Client: Which surface of the target does the binder cover?

Consultant: It covers several strands and their adjoining loops on a DUF3630 family protein from Dyella. All the structures and effects on binding here are computed predictions, not measurements.

Client: The target sequence is: MEQFVVRSAVASSDRPTLKFLGDHRAPGFPGVLAILEGRLSGFRTSGSWPAPDDFLWTCSYDGGSFELSDDWGGLFILPLSAAERVLDEVSEALVASGSFERTTEND

The starting minibinder, 89 residues long, is: SLSKKEKKKILAAIKKAVRKANKEADRKRLSEKEAEKLRAEALRKLFKKYGADALVEAMEDYVKEYRRQARYPKKILNLLKKLREELEQ

Predicted complex (target, then binder):
């Protein structure tokens, strides 16, 4: 079971995000897009490779829009609209899949 | 100024150091504040090897080339600039 954390704008210097922990490039890492497609109503995506070893999926669904971003920092969900609702519903979808659990960061 | 070959070598070293620090931070579930301390320590070691100006130059060129999706690399560039300023004080 893989883990993620949610960082609110108050707890973060920039903006609210969801960050996946662990090695998201390992062969056994759960398929995040497949999980979200199966659980978020109206889910649509387009992908791009903005840099040699980065990728970005622009995602939308009935509750809002977000990016699934893989870059130097790791794998992130970055809300583009309705941040609180998007983070809540994406978190619920990931947990409901049985493949992920929400955790907290140590101080 | 640095050659393209030297910039690529420095950039690869920055990527490796940052990814290693981030893996350790994830394993320990460190806060972003603590994760930044790990990244900063790793980058300070690279300052000793290549020079702070060289790291900033290589990273600036990378961010300029991949601006659309250079959000995290831009964050690292800002950290490099902050660390360089601290050395000059």

How do they meet?

Consultant: Binder Leu11, Ile14, Lys15, Met59, Tyr62, Tyr72 and Pro73 gather around target Trp72. Binder Lys15, Asp26, Glu32 and Arg71 form salt bridges, and the loop after helix 1 runs alongside the target's C-terminal tail.

Client: Is changing binder Lys28 to Leu, Arg29 to Thr and Tyr72 to Leu favourable for binding?

Consultant: No, it is predicted to be unfavourable, so the starting design stays. Positions 28 and 29 keep their backbone hydrogen bonds to target Asn106, but the short threonine loses target Leu21, Thr103 and Thr104. In helix 4, binder Leu72 touches target Gly73 without reaching Asp71 or Trp72. Either loss could be responsible.

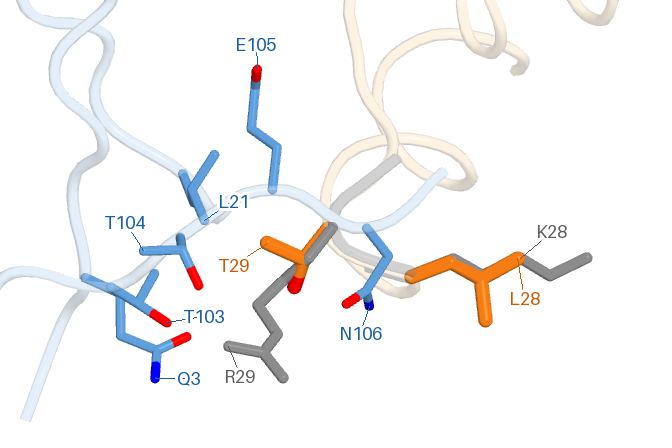
Arg29 to Thr and Lys28 to Leu, with old side chains gray, new ones orange, and target residues including Leu21, Thr103 and Asn106 blue. Only one of the repeated predictions is pictured each time, with dashes for its possible hydrogen bonds; the text follows the consensus of the predictions, so the two can differ.

Client: What happens to binding with Arg19 to His, Glu32 to Asp and Tyr62 to Leu?

Consultant: Predicted binding stays put, and none is kept. In helix 1, His19 hydrogen-bonds to the backbone of target Trp72, while binder Asn22 stops doing so. Asp32 in helix 2 preserves the salt bridge to target Arg7. Leu62 in helix 3 still rests against target Trp72 but has no hydroxyl to bond with it. Gains and losses may cancel.

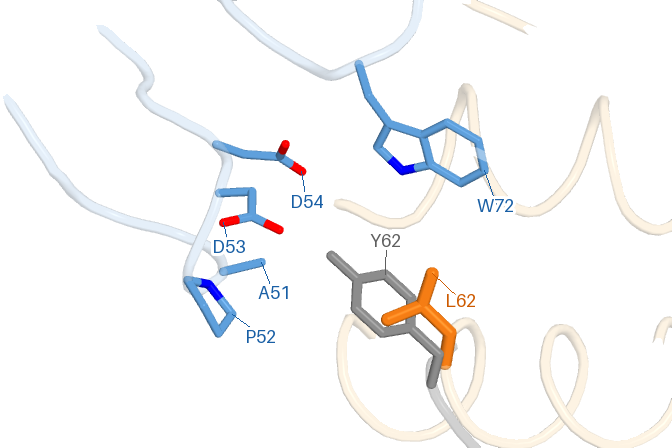
Tyr62 to Leu, with target Ala51, Pro52 and Trp72.

Client: After Ile14 to Met, Asp26 to Phe and Arg29 to Asp, does the binder attach better?

Consultant: No, it is predicted to attach far less well, and the set is dropped. No reliable placement emerges, so the new contacts are unknown. Phenylalanine cannot reproduce the salt bridge to target Lys19, and aspartate lacks arginine's reach along the tail. Methionine might also alter the fit against target Trp72.

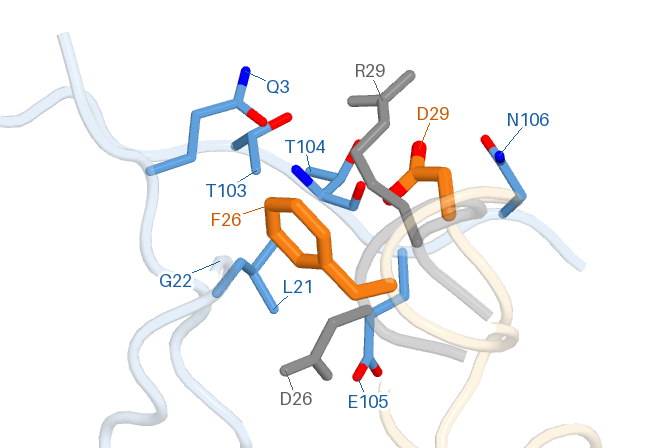
Asp26 to Phe and Arg29 to Asp, overlaid on the earlier pose near target Leu21 and Thr103.

Client: Do Asp26 to Asn, Val63 to Leu and Gln69 to Arg make it bind better?

Consultant: Yes, predicted binding goes up, making this the best design so far. Asn26 in helix 1 trades the salt bridge with target Lys19 for a hydrogen bond and stays against target Leu21. Loop residue 69 moves from target Pro50 to Trp49 and Leu56, while position 63 makes no lasting contact either way. Binder Arg19 also gains a bond to the backbone of target Asp53. This trial alone cannot divide the credit.

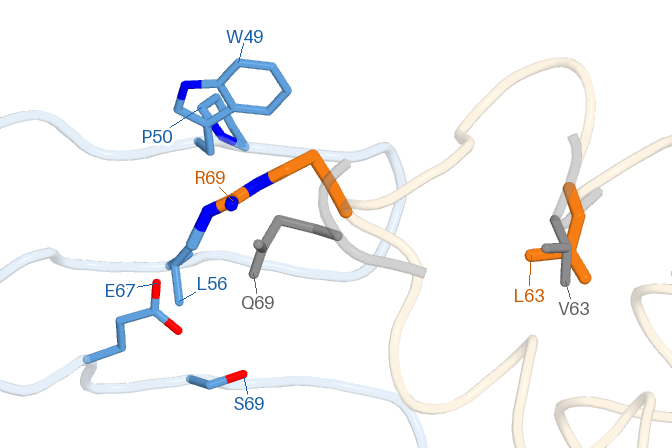
Gln69 to Arg and Val63 to Leu, with target Trp49, Pro50 and Leu56.

Client: Is Arg69 to Val a favourable replacement?

Consultant: It is neutral in the prediction, so Arg69 stays. Valine lies against target Pro50 instead of Trp49 and Leu56, and binder Arg19 loses its new backbone bond. The arginine's particular contacts therefore seem dispensable.

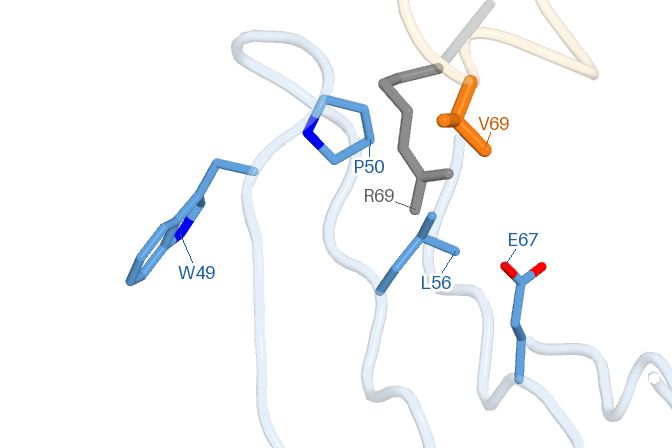
Arg69 to Val, with target Trp49, Pro50 and Leu56.

Client: Suppose Arg19 to Leu, Arg29 to Ser and Ser31 to Gln go in. What happens?

Consultant: Predicted binding decreases sharply, with no dependable arrangement of the complex, and all are discarded. Leucine cannot keep the salt bridge to target Asp53, and serine is probably too short to span target Leu21 and Thr103. Position 31 bonds to target Asn106 through its backbone, so glutamine's part is unclear.

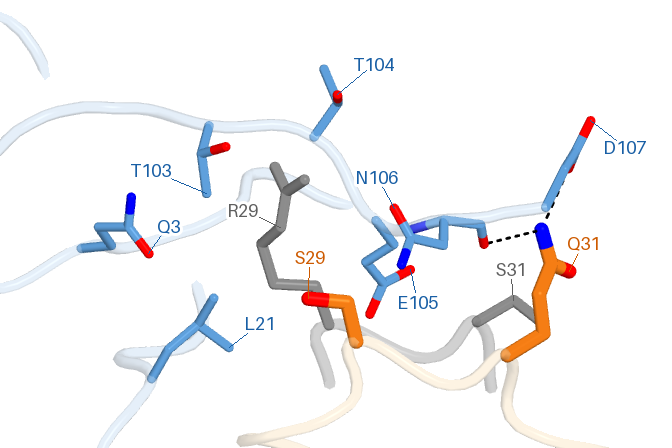
Arg29 to Ser and Ser31 to Gln, with target Leu21, Thr103 and Asn106.

Client: Does it attach better after Asn22 to Ile, Asn26 to Leu and Met59 to Leu?

Consultant: No, it is expected to attach far less well, so these are set aside. The binder cannot be placed with confidence. The asparagines hydrogen-bond to the target's Trp72 backbone and Lys19, which hydrocarbon side chains cannot do. That is a plausible cause, though Leu59 could also disturb packing around target Trp72.

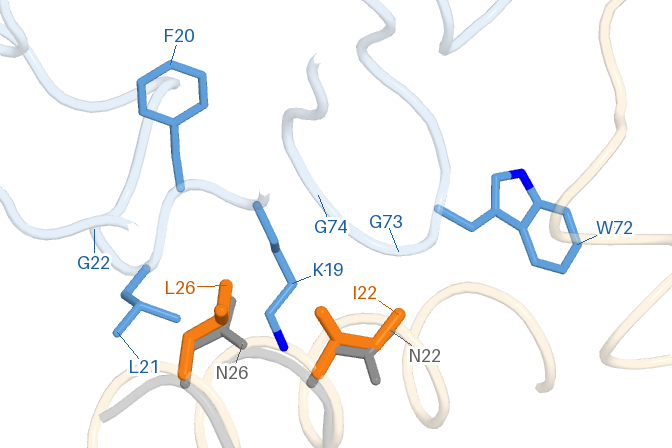
Asn26 to Leu and Asn22 to Ile, overlaid on the earlier pose near target Lys19 and Trp72.

Client: Do Asn26 to Lys, Tyr66 to His and Arg71 to Tyr improve binding?

Consultant: No, modelled binding is far worse, and none carries forward. The binder shifts, with Lys26 leaving target Lys19 for the backbones of Gly22 and Gly73, perhaps through charge repulsion. His66 loses target Pro52, and Tyr71 exchanges a salt bridge with target Asp71 for contacts with Arg7 and Phe76. Some bonds to the tail disappear too.

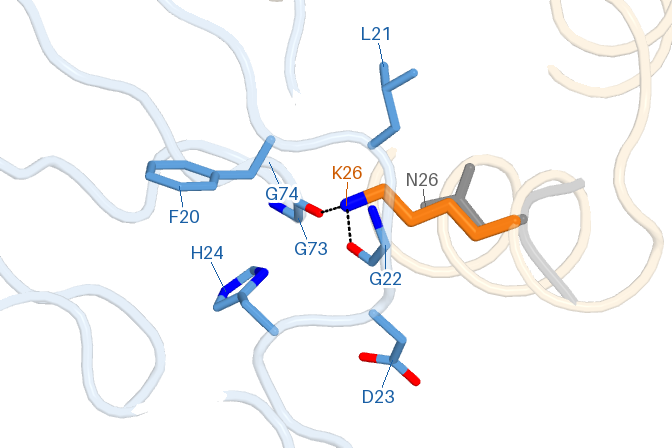
Asn26 to Lys, with the old binder overlaid on the new pose near target Gly22 and Gly73.

Client: Are Asn22 to Ser, Arg29 to Lys and Ala70 to Arg favourable?

Consultant: Yes, together they are predicted to be favourable, and they join the best design so far. The smaller Ser22 keeps the bond to target Trp72's backbone and fits against Gly73. Lys29 still reaches target Leu21 and Thr103, while Arg70 only grazes target Pro50. Binder Asn26 gains a bond to target Gly73's backbone, and binder Lys23 pairs with target Asp23. A snugger helix 1 may outweigh the few contacts lost elsewhere.

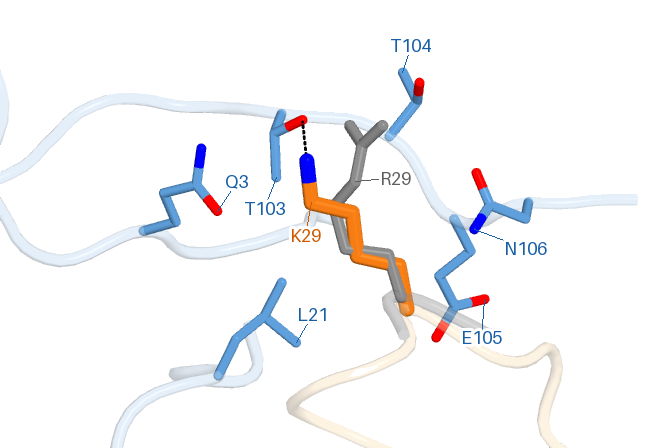
Arg29 to Lys, with target Leu21, Thr103 and Asn106.

Client: What happens to binding with Ile14 to Gln?

Consultant: Computed binding stays put, and Ile14 remains. This helix 1 isoleucine now only brushes target Trp72. Glutamine makes fuller contact, but binder Tyr62 loses its packing there, suggesting that contacts are merely redistributed.

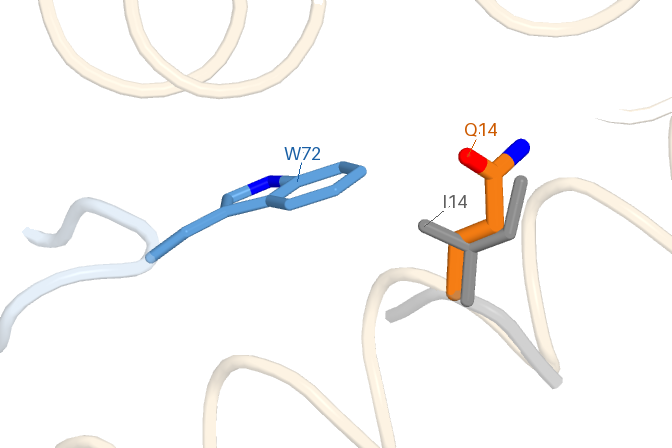
Ile14 to Gln, with target Trp72.

Client: After Arg19 to Asp, does the binder attach better?

Consultant: No, it is predicted to attach far less well, so arginine stays. Arg19 bridges to target Asp53 and Asp54 and leans on Trp72, despite lying near target Arg25. Aspartate pairs with Arg25 but gives up those contacts, and binder Ser22 and Asn26 lose their bonds to the target backbone. The acidic loop appears to matter more than relieving the repulsion.

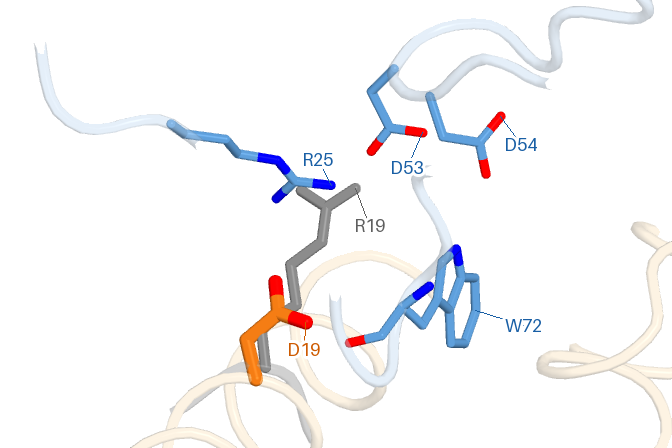
Arg19 to Asp, with target Arg25, Asp53, Asp54 and Trp72.

Client: Do Asn26 to Lys, Lys29 to Arg and Glu32 to Pro make it bind better?

Consultant: No, predicted binding is far worse, without a trustworthy placement, and the set is rejected. Lys26 would bring positive charge near target Lys19, while proline removes the salt bridge to target Arg7 and may distort helix 2. Arg29 is less suspect, since earlier designs accommodate it.

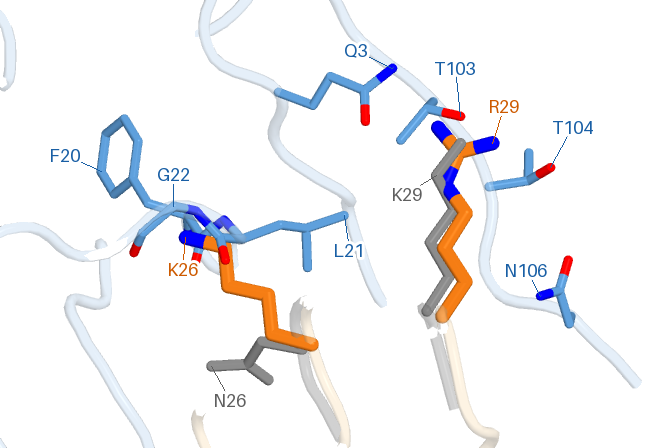
Asn26 to Lys and Lys29 to Arg, overlaid on the earlier pose near target Leu21 and Thr103.

Client: Is Asn26 to Asp favourable on its own?

Consultant: No, it is predicted to be strongly unfavourable, and Asn26 stays. Aspartate restores the salt bridge to target Lys19 but loses the bond to target Gly73's backbone, and binder Ser22 loses its backbone partner too. Asparagine's amide can donate a hydrogen bond where a carboxylate cannot, which probably counts for more here than charge pairing.

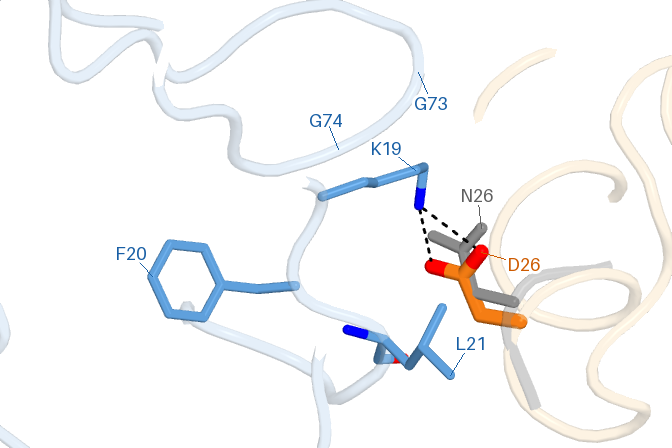
Asn26 to Asp, with target Lys19, Leu21 and Gly73.

Client: What does Tyr66 to Phe do to binding?

Consultant: Predicted binding holds steady, and Tyr66 is retained. Without its hydroxyl, this loop residue no longer sits consistently on target Pro50, Ala51 and Pro52, so that patch seems to contribute little.

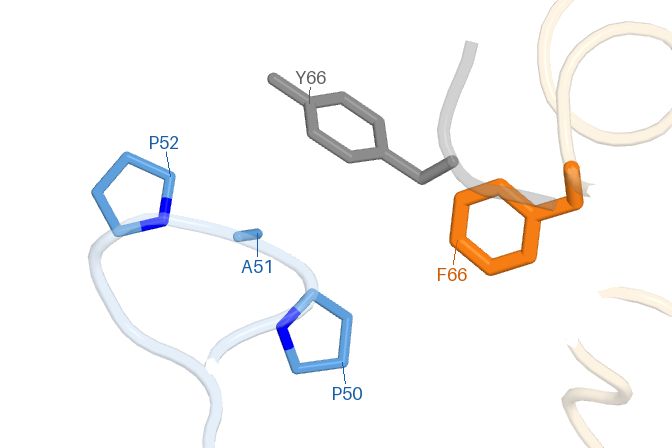
Tyr66 to Phe, with target Pro50, Ala51 and Pro52.

Client: Does it attach better after Phe47 to Ile?

Consultant: Yes, it is predicted to attach better, giving a new best design so far. Neither side chain at this helix 2 position has a lasting target contact, so contacts do not explain the gain. Altered packing within the binder is one possibility.

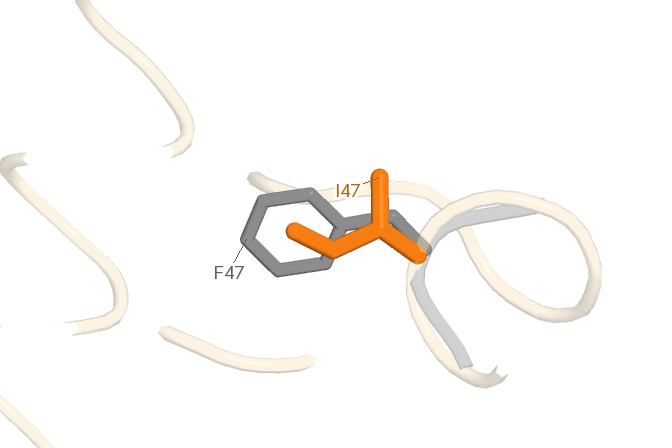
Phe47 to Ile, with no target residue close enough to draw.

Client: Do Arg19 to Glu, Arg68 to Tyr and Pro73 to Glu improve binding?

Consultant: No, modelled binding is far worse, and none is adopted. Glu19 touches target Trp72 but forfeits the salt bridges to Asp53 and Asp54. In helix 4, Glu73 hydrogen-bonds to target Trp72 yet puts negative charge near Asp54. Loop position 68 hardly meets the target either way. Charge mismatch is the likely cause, echoing aspartate at position 19.

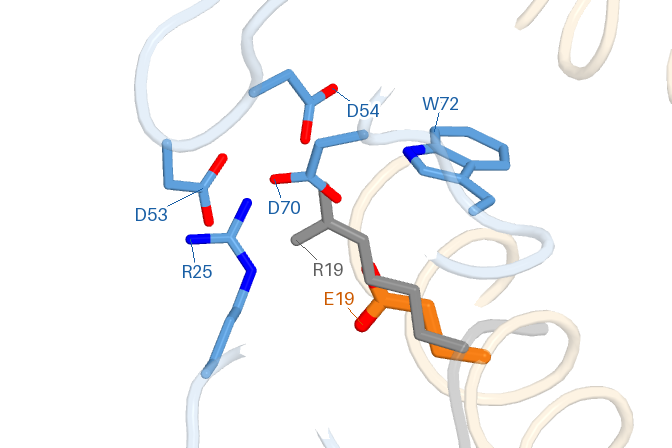
Arg19 to Glu, with target Asp53, Asp54 and Trp72.

Client: Is Lys29 to Thr a favourable replacement?

Consultant: No, the prediction is unfavourable, so lysine stays. Threonine keeps the contact with target Leu21 and the backbone bond to Asn106, and touches Glu105, but loses hydrogen bonds to target Gln3 and Thr103. It probably lacks the reach, as in the first trial.

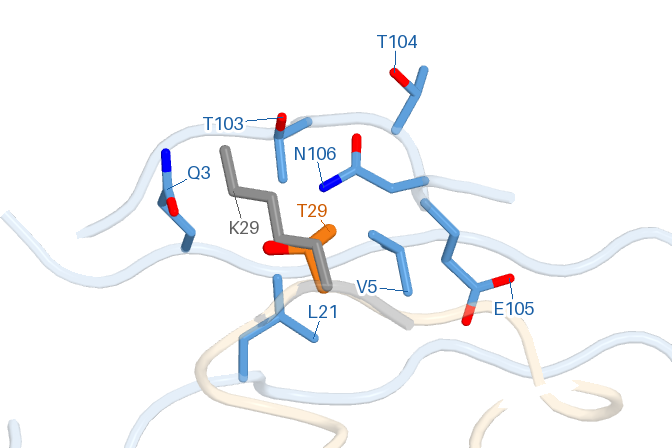
Lys29 to Thr, with target Gln3, Leu21 and Thr103.

Client: Which design is best overall?

Consultant: The one carrying Asn22 to Ser, Asp26 to Asn, Arg29 to Lys, Phe47 to Ile, Val63 to Leu, Gln69 to Arg and Ala70 to Arg. Its predicted binding is far better than the starting design's, and its interface is modelled with confidence.

Its sequence is: SLSKKEKKKILAAIKKAVRKASKEANRKKLSEKEAEKLRAEALRKLIKKYGADALVEAMEDYLKEYRRRRRYPKKILNLLKKLREELEQ

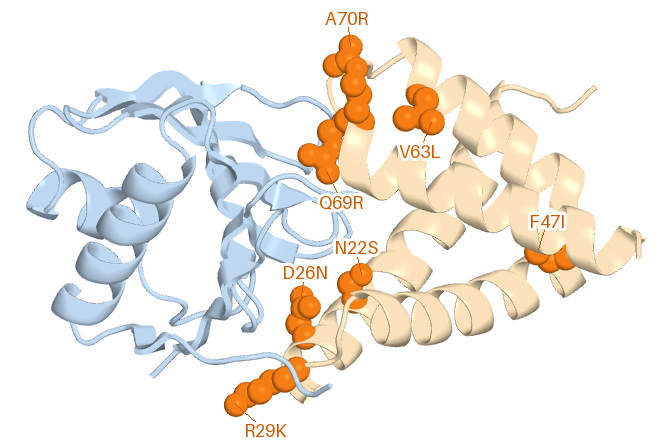
The whole final complex, with the target pale blue, the binder pale orange and side chains that differ from the start as orange spheres.

Client: What does this target want from a binder?

Consultant: The predictions favour a largely hydrophobic cradle for target Trp72, supplied by binder Leu11, Val18, Met59, Tyr62, Tyr72, Pro73 and Ile76. Along helix 1, they favour arginine at 19 facing the acidic loop, a small polar residue at 22, and asparagine at 26, bonding to both target Lys19 and Gly73's backbone. A long lysine or arginine suits position 29, and an acid at 32 pairs with target Arg7. Isoleucine is preferred to phenylalanine at 47, while positions 14, 66 and 69 tolerate the single replacements tried.

The clearest things to avoid are negative charge at binder positions 19 and 26 and a short side chain at 29. Hydrophobic residues and lysine at 26 also fare badly in the predictions, though always alongside other replacements.